# Designing a minibinder against an EAL domain-containing protein from Sharpea

The target is an EAL domain-containing protein from Sharpea, and the sequence used here may be just one domain of it. The binding site combines a helical face, where hydrophobic side chains lie among charged ones, with a short strand and nearby loops.

Target sequence: MISSGEFTSILEKRGKIRKLDGYVFEEVCKMEMKLLEEGHALPISVNLSCVSVYDDNVADAYDDMAMKCGNIIKYLPIEITENAAVSDMKIHKLAQKLTKYGFVLHMDDFGAVFLLLRH

Starting design, a 69-residue minibinder: NRLLRLRIMLRFILRFLEENPDVSAEDVREVLRSLERSRRDERERRVLRRFIRAIERNGGADFRFPLAR

Predicted complex (target, then binder):
């Protein structure tokens, strides 16, 4: 059984990681918008941590932020890592939503992720 | 240049840590290791490992990045 202090510490760490992911995504969105205004295309991959994969609203939040920055979604490849594939159902739903919004997905295709998806 | 793109991402992470002093290097370490495992290019992996070591060497609570350029 997890104590109250341990449970609070876990929640605080997850909140910090989610905040970091969101911060990096927003900064990349702003950079891509500026680069496109200057006539450059420099796709910058943005990683989704395990915590962000478990946030049911993350796809909507990322789509909303990218829409505020204009037509930049195709310059924002999203990388979903091996650690984020612990829940096959969460990954599948997230990938479907992100793809429907127009994001390009880069998945780690080394062993563990794809083996889990096939089981 | 892929290394340039990685350095840009690491600068954003550094800025985040500067703006959020309640977030420790330990909290960021897990994200950085996940990024390292996701890279296909060994040069990118080496840069990430160096970045992680710099965080660990500086004690985890406050740290200075060796990539100041």
């Amino acid at each position: 059984m997890i104590s109250s202090g341990e449970f609070t510490s876990i929640l605080e760490k997850r909140g910090k990681i989610r905040k970091l992911d969101g911060y990096v995504f927003e900064e990349v969105c702003k950079m891509e918008m500026k680069l496109l205004e200057e006539g450059h295309a420099l796709p910058i991959s943005v990683n989704l941590s395990c915590v962000s994969v478990y946030d049911d609203n993350v796809a909507d939040a990322y789509d909303d932020m990218a829409m505020k920055c204009g037509n930049i979604i195709k310059y924002l490849p999203i990388e979903i890592t091996e650690n984020a594939a612990v829940s096959d159902m969460k990954i599948h739903k997230l990938a479907q939503k992100l793809t429907k919004y127009g994001f390009v997905l880069h998945m780690d295709d080394f062993g563990a992720v794809f083996l889990l998806l096939r089981h | 240049n892929r290394l340039l793109r990685l350095r840009i991402m690491l600068r954003f992470i550094l800025r985040f840590l500067e703006e959020n002093p309640d977030v420790s290097a330990e909290d960021v370490r897990e994200v950085l290791r996940s990024l390292e495992r996701s890279r296909r290019d060994e040069r990118e992996r080496r840069v990430l490992r160096r970045f992680i070591r710099a965080i660990e060497r500086n004690g985890g609570a406050d740290f200075r990045f060796p990539l100041a350029r």

The binder meets the site with its first two helices and adjoining loops. Each variant is made from the running best, initially the starting design, and compared with it. All structures and binding effects here are predictions, not measurements, and they may be mistaken.

## 1. Asn20 to Gln

Q: What happens when binder Asn20, in the loop after the first helix, is changed to Gln?

A: The variant is expected to be a much weaker binder and is dropped. Asn20 hydrogen-bonds to target Lys19. Gln offers the same amide on a longer arm, which may misalign that bond, but the variant cannot be placed reliably on the target.

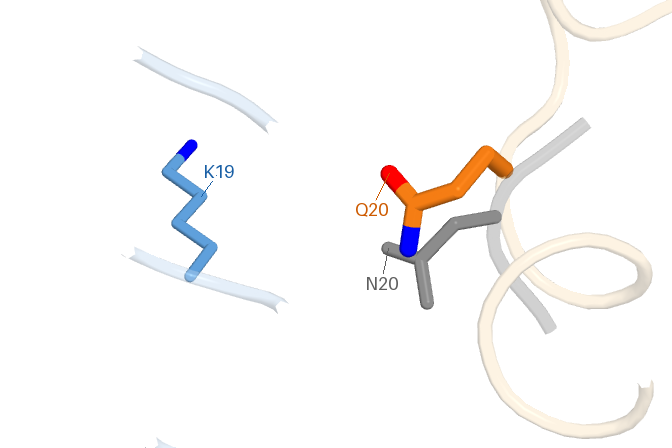
Asn20 to Gln beside target Lys19, with the old side chain in gray, the new one in orange and target residues in blue. Throughout, dashed lines are the polar contacts of just the one model drawn; only those that persist from model to model count as bonds in the text.

## 2. Asp22 to Asn

Q: How does Asp22 to Asn, in the same loop, fare?

A: A much weaker binder is expected, so the starting design stays. Asp22 hydrogen-bonds through its backbone to target Lys16, which Asn could also do in principle. Losing a negative charge near a lysine may matter, though the complex is too uncertain to tell.

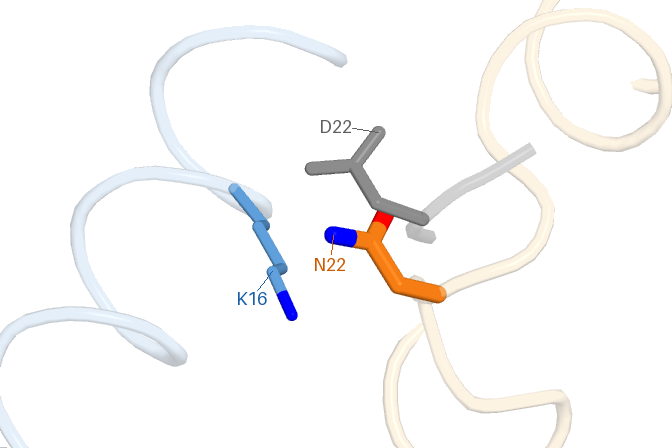
Asp22 to Asn, shown with target Lys16.

## 3. Phe16 to Glu

Q: What does Phe16 to Glu do in the binder's first helix?

A: This mutation is expected to make a much weaker binder and is not kept. Phe16 rests against target Lys19, Leu20 and Tyr23, whereas the Glu variant finds no dependable binding position. A charged carboxylate is probably a poor substitute for a ring covering this largely nonpolar surface.

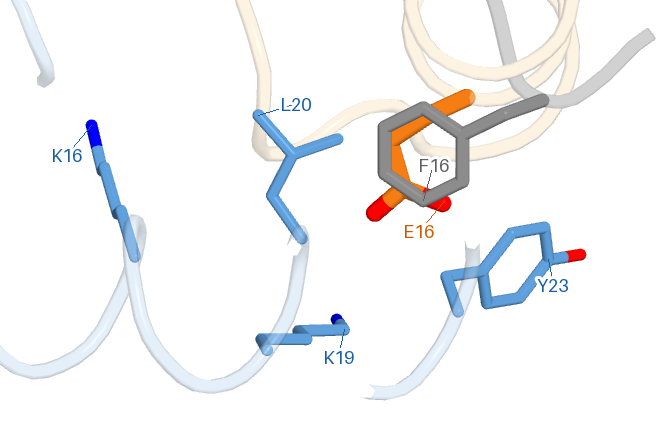
Phe16 to Glu, with target Lys16, Lys19, Leu20 and Tyr23.

## 4. Leu4 to Arg

Q: What follows from Leu4 to Arg, near the start of the first helix?

A: Here the variant is expected to be a much weaker binder, and it is discarded. Leu4 has no consistent contact with the target, yet with Arg the whole binding arrangement becomes uncertain. The contacts do not explain this.

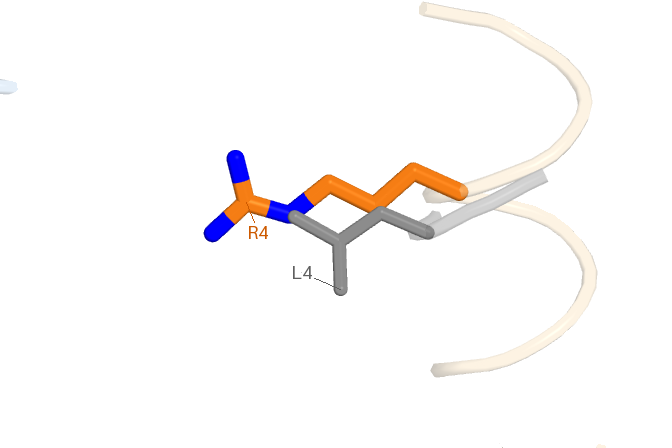
Leu4 to Arg, with no target residue near enough to draw.

## 5. Arg15 to His

Q: How does the first helix take Arg15 to His?

A: The result is expected to be a much weaker binder, so Arg stays. Arg15 lies against target Tyr23 and forms a salt bridge with target Glu27. His, shorter and mostly neutral, probably cannot do both jobs, although the variant yields no trustworthy complex to inspect.

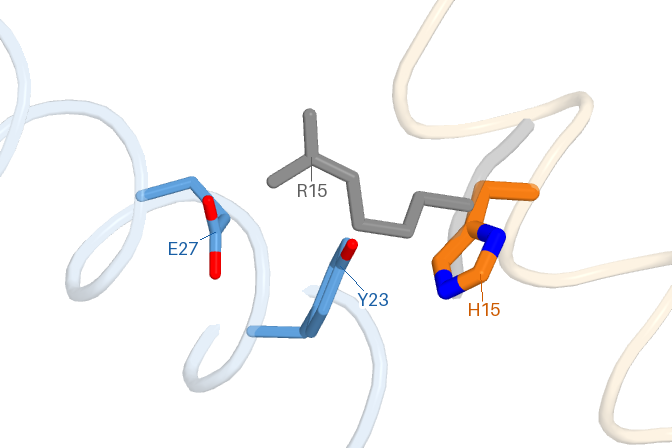
Arg15 to His, alongside target Tyr23 and Glu27.

## 6. Ser34 to Arg

Q: What about Ser34 to Arg, in the binder's second helix?

A: It is expected to give a much weaker binder and is set aside. Ser34 makes no lasting target contact, so there is no evident interaction to lose. With Arg the binder's placement is unresolved, perhaps because a long, charged side chain crowds the interface.

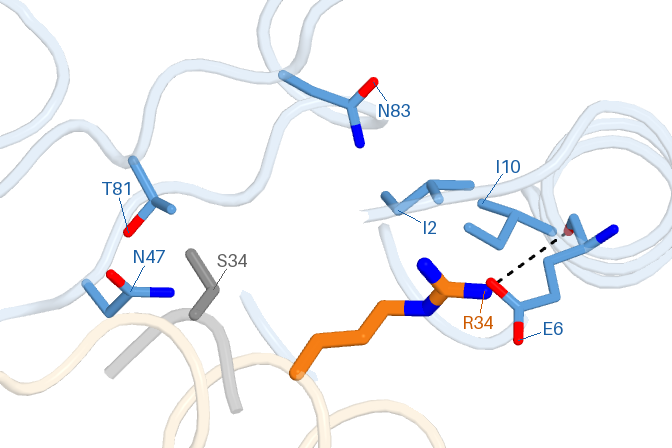
Ser34 to Arg, with target residues including Asn47, Thr81 and Asn83.

## 7. Ile8 to Val

Q: What is the effect of Ile8 to Val in the first helix?

A: The expectation is a much weaker binder, and Ile is retained. Ile8 packs against target Met31. Val is one carbon smaller and may fall short, but this variant has no reliable docked structure. That such modest changes unsettle the complex suggests the starting interface is marginal.

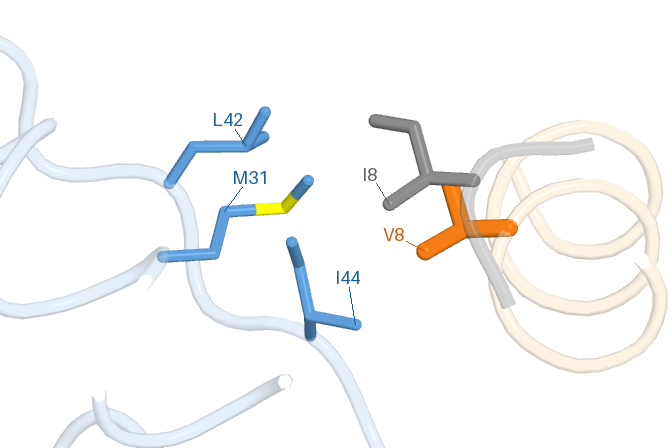
Ile8 to Val, near target Met31, Leu42 and Ile44.

## 8. Glu30 to Val

Q: How does Glu30 to Val, in the second helix, compare?

A: The variant is expected to be about as strong a binder and is not adopted. Glu30 forms a salt bridge with target Lys13, while Val holds no regular contact. The bridge apparently adds little, as is common when water competes for the charges.

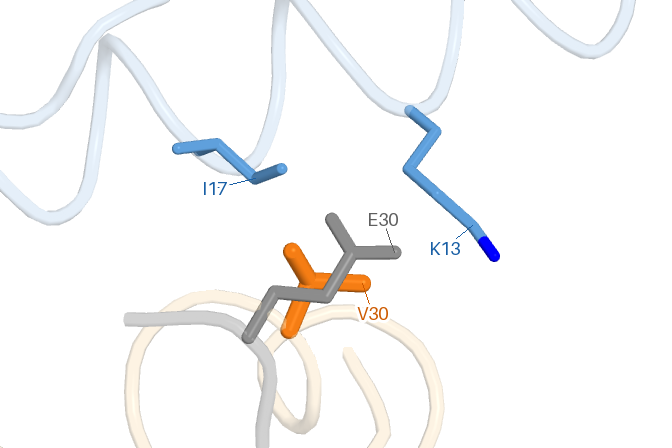
Glu30 to Val, with target Lys13 and Ile17.

## 9. Val23 to Leu

Q: What comes of Val23 to Leu, in the loop between the first two helices?

A: A much weaker binder is expected, and Val remains. Val23 sits against target Lys16, but the Leu variant settles into no convincing position. Leu is larger and branches farther from the backbone, so it may fit this loop poorly.

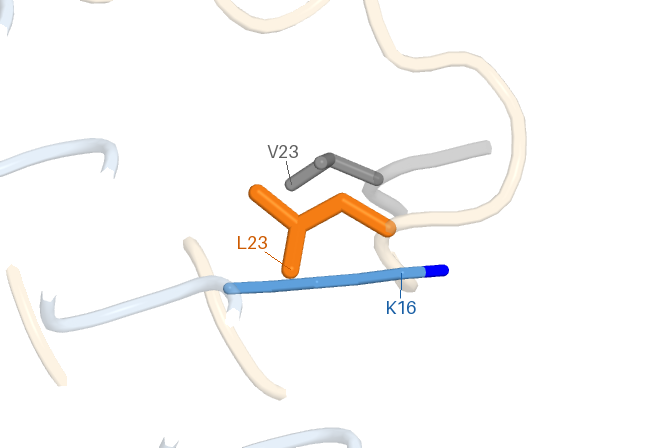
Val23 to Leu, next to target Lys16.

## 10. Val28 to Ile

Q: What does Val28 to Ile do in the second helix?

A: This variant is expected to be a stronger binder and becomes the running best. Both side chains pack against target Leu20. Ile keeps Val's branching and adds one carbon, which plausibly fills the same hydrophobic contact more fully.

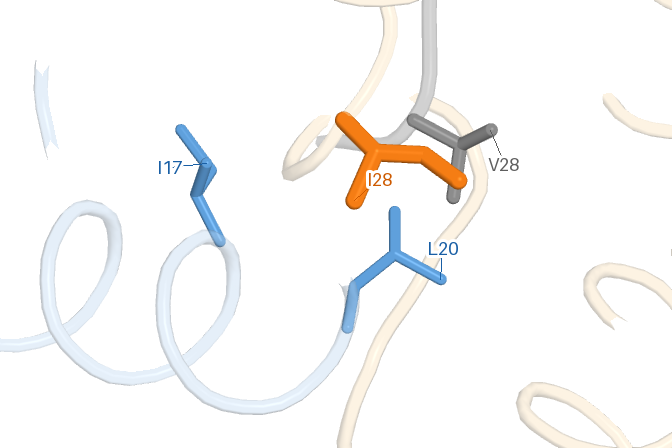
Val28 to Ile, with target Ile17 and Leu20.

## 11. Arg5 to Ser

Q: How does Arg5 to Ser, early in the first helix, fare?

A: A stronger binder is expected, so Ser5 joins Ile28 in the running best. Arg5 hydrogen-bonds to the backbone of target Pro43. Ser instead bonds to the backbone of target Ser45 and packs against target Ile44, while binder Arg2 gains a salt bridge with target Glu79. The small side chain may let this end of the helix sit closer.

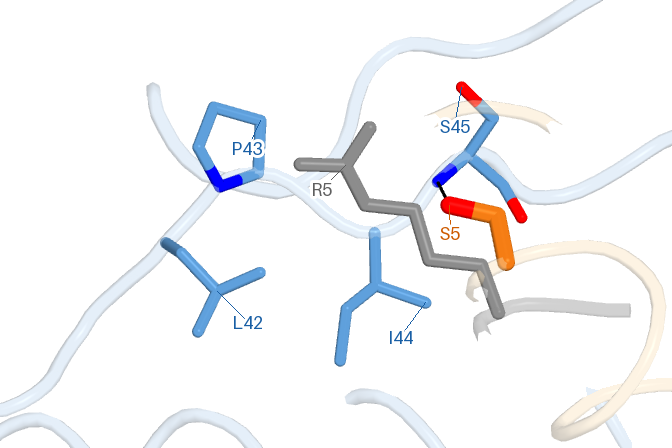
Arg5 to Ser, beside target Leu42, Pro43, Ile44 and Ser45.

## 12. Arg64 to Ala

Q: What happens with Arg64 to Ala, in a loop near the binder's C-terminus?

A: The variant is expected to be an equally strong binder, more or less, and is not carried forward. Neither side chain keeps contact with the target, which suggests the position lies outside the interface.

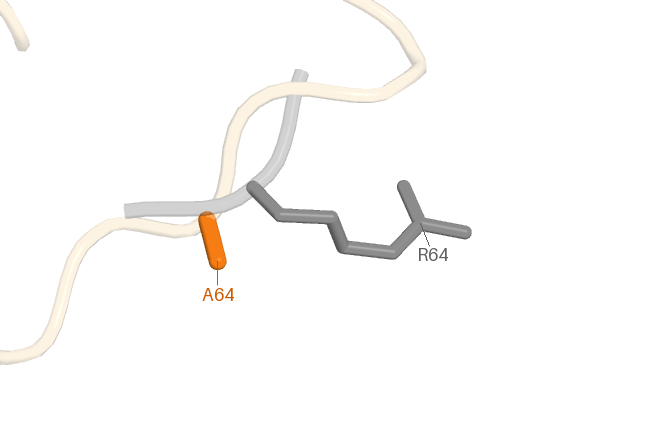
Arg64 to Ala, with no target residue within drawing range.

## 13. Leu4 to Arg

Q: What does Leu4 to Arg do in a binder that now carries Ser5 and Ile28?

A: This time a binder of similar strength is expected, and Leu stays. Leu4 just grazes target Leu42, and Arg brushes target Leu42 and Ile44. The contrast with variant 4 suggests that the firmer interface tolerates a change the starting one does not. A mutation's effect can depend on its background.

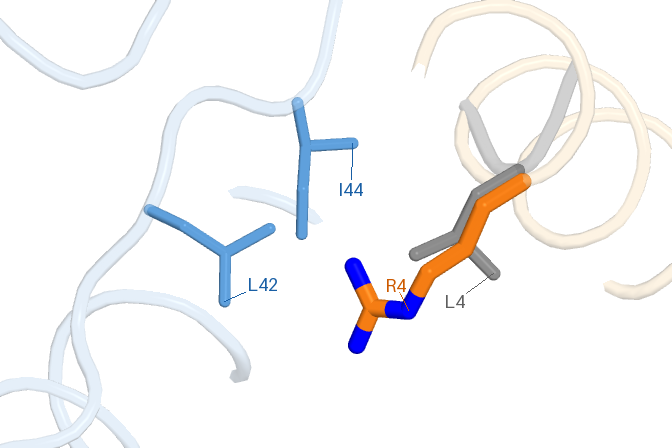
Leu4 to Arg, near target Leu42 and Ile44.

## 14. Arg40 to His

Q: How does Arg40 to His, in the loop after the second helix, compare?

A: It is expected to be neither a stronger nor a weaker binder, so the running best stands. Either residue only skims target Asp108. Elsewhere, binder Met9 gains packing against target Val46 and binder Ser38 loses it against target Thr81, shifts that may offset each other.

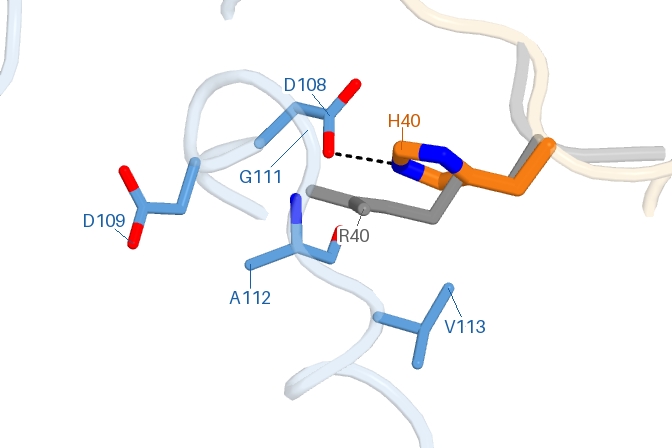
Arg40 to His, with target residues including Asp108 and Asp109.

## 15. Met9 to Asn

Q: What is the effect of Met9 to Asn in the first helix?

A: The mutation is expected to make a stronger binder and enters the running best. Met9 packs against target Asn47. Asn packs against target Val24 and hydrogen-bonds to the backbone of target Ser45 and Asn47. Binder Ser5 also gains a hydrogen bond to target Ser45, and binder Phe12 reaches target Val24. An amide can both donate and accept hydrogen bonds, which probably suits this exposed backbone better than Met does.

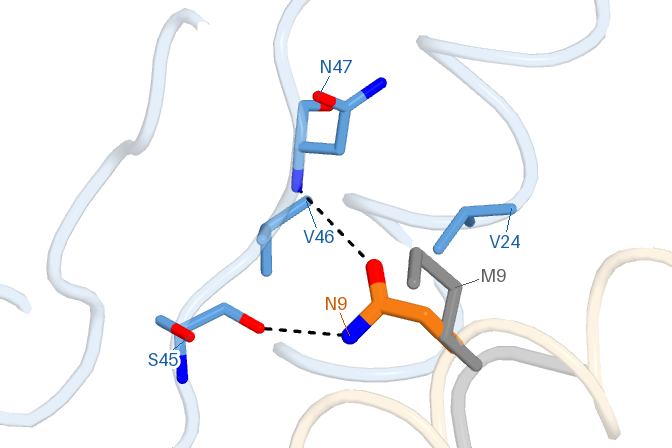
Met9 to Asn, with target Val24, Ser45, Val46 and Asn47.

## 16. Glu19 to Arg

Q: What follows from Glu19 to Arg, at the end of the first helix?

A: A comparably strong binder is expected, and Glu is kept. Glu19 both packs against and hydrogen-bonds to target Tyr23, while Arg retains only the packing. Neither that bond nor the sign of the charge seems decisive.

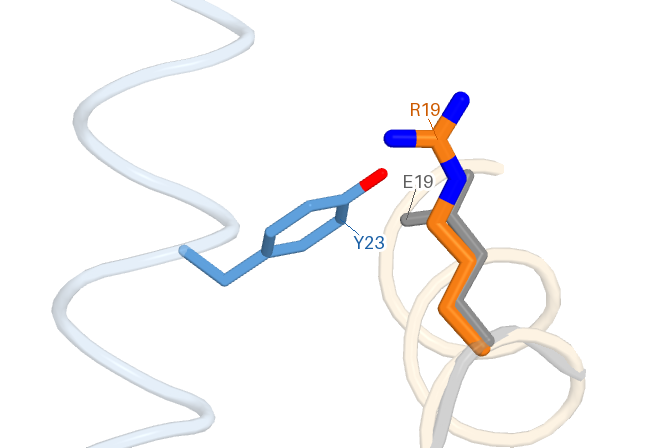
Glu19 to Arg, beside target Tyr23.

## 17. Glu30 to Asp

Q: What about Glu30 to Asp in the second helix?

A: The variant is expected to be about as strong a binder and is passed over. In the running best, Glu30 no longer holds its salt bridge with target Lys13, and Asp has no stable contact either. As with Val earlier, the side chain here appears to matter little.

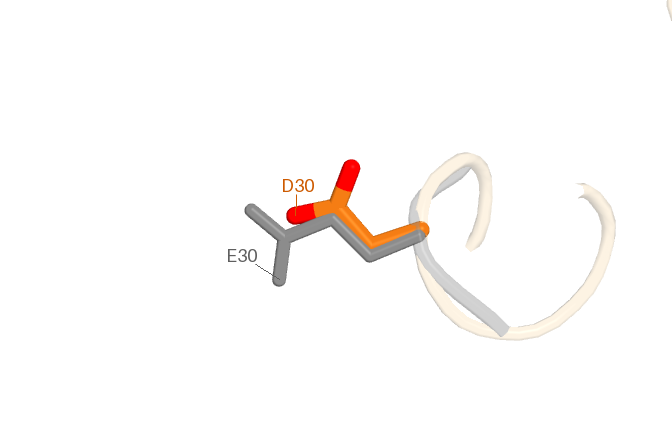
Glu30 to Asp, with no target residue close enough to show.

## 18. Ser34 to Ala

Q: How does the second helix take Ser34 to Ala?

A: The expectation is a binder of much the same strength, so Ser stays. Ser34 now lightly touches target Thr81, Glu82 and Asn83, whereas Ala packs against Asn83. Binder Glu30 gains packing against target Ile17, but binder Ser5 loses a hydrogen bond to target Ser45. Small residues seem to fit here, although Arg is tested only in the starting design.

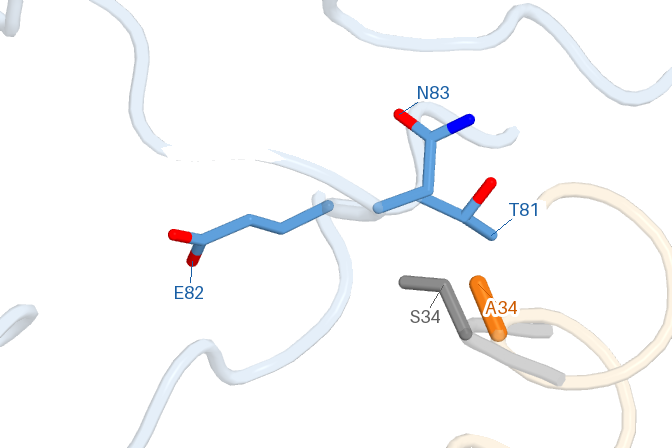
Ser34 to Ala, with target Thr81, Glu82 and Asn83.

## 19. Phe16 to Trp

Q: What does Phe16 to Trp do in the first helix?

A: This variant is expected to be a weaker binder, and Phe is retained. Trp keeps the packing against target Lys19, Leu20 and Tyr23 and adds target Lys16. However, the hydrogen bonds from binder Asn20 to target Lys19 and from binder Asp22's backbone to target Lys16 disappear. The larger ring may push that loop away. With the Glu result, this suggests both size and nonpolar character matter here.

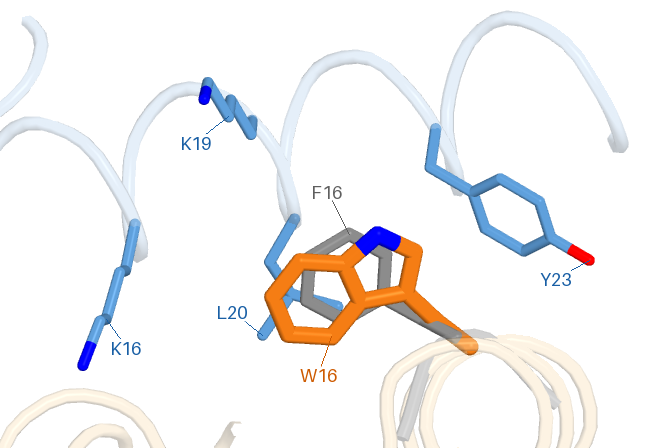
Phe16 to Trp, with target Lys16, Lys19, Leu20 and Tyr23.

## The resulting design

The overall best carries Arg5 to Ser, Met9 to Asn and Val28 to Ile. It is expected to be a much stronger binder than the starting design, and its interface is predicted with confidence.

Final sequence: NRLLSLRINLRFILRFLEENPDVSAEDIREVLRSLERSRRDERERRVLRRFIRAIERNGGADFRFPLAR

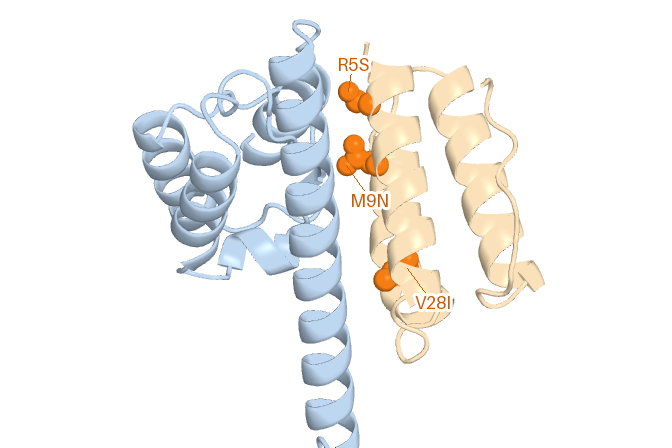
The final complex, with the target in pale blue, the binder in pale orange and the side chains that differ from the start as orange spheres.

## What this target wants from a binder

On the target's helical face, the predictions favor closely fitted hydrophobic side chains. Binder Phe16 covers target Lys19, Leu20 and Tyr23, binder Ile28 meets target Leu20, and binder Ile8 meets target Met31 and Ile44. Binder Phe12, Ile13, Val31 and Leu35 add packing, though none is varied.

Along target Ser45 to Asn47, they favor short polar side chains that can hydrogen-bond to the backbone: Ser at binder position 5 and Asn at 9.

Around the edges, they favor keeping binder Arg15 against target Tyr23 and Glu27, and binder Asn20, Asp22 and Val23 against target Lys16 and Lys19, although these are tested only in the starting design. The modelled complex also has salt bridges from binder Arg2 and Arg39 to target Glu79, and from binder Asp27 to target Lys16. Binder positions 19, 30, 40 and 64 tolerate the mutations tried, and position 4 accepts Arg only in the improved background.

The predictions argue against Glu or Trp at binder position 16, Val at 8, His at 15, Arg at 34, and even conservative changes at 20, 22 and 23.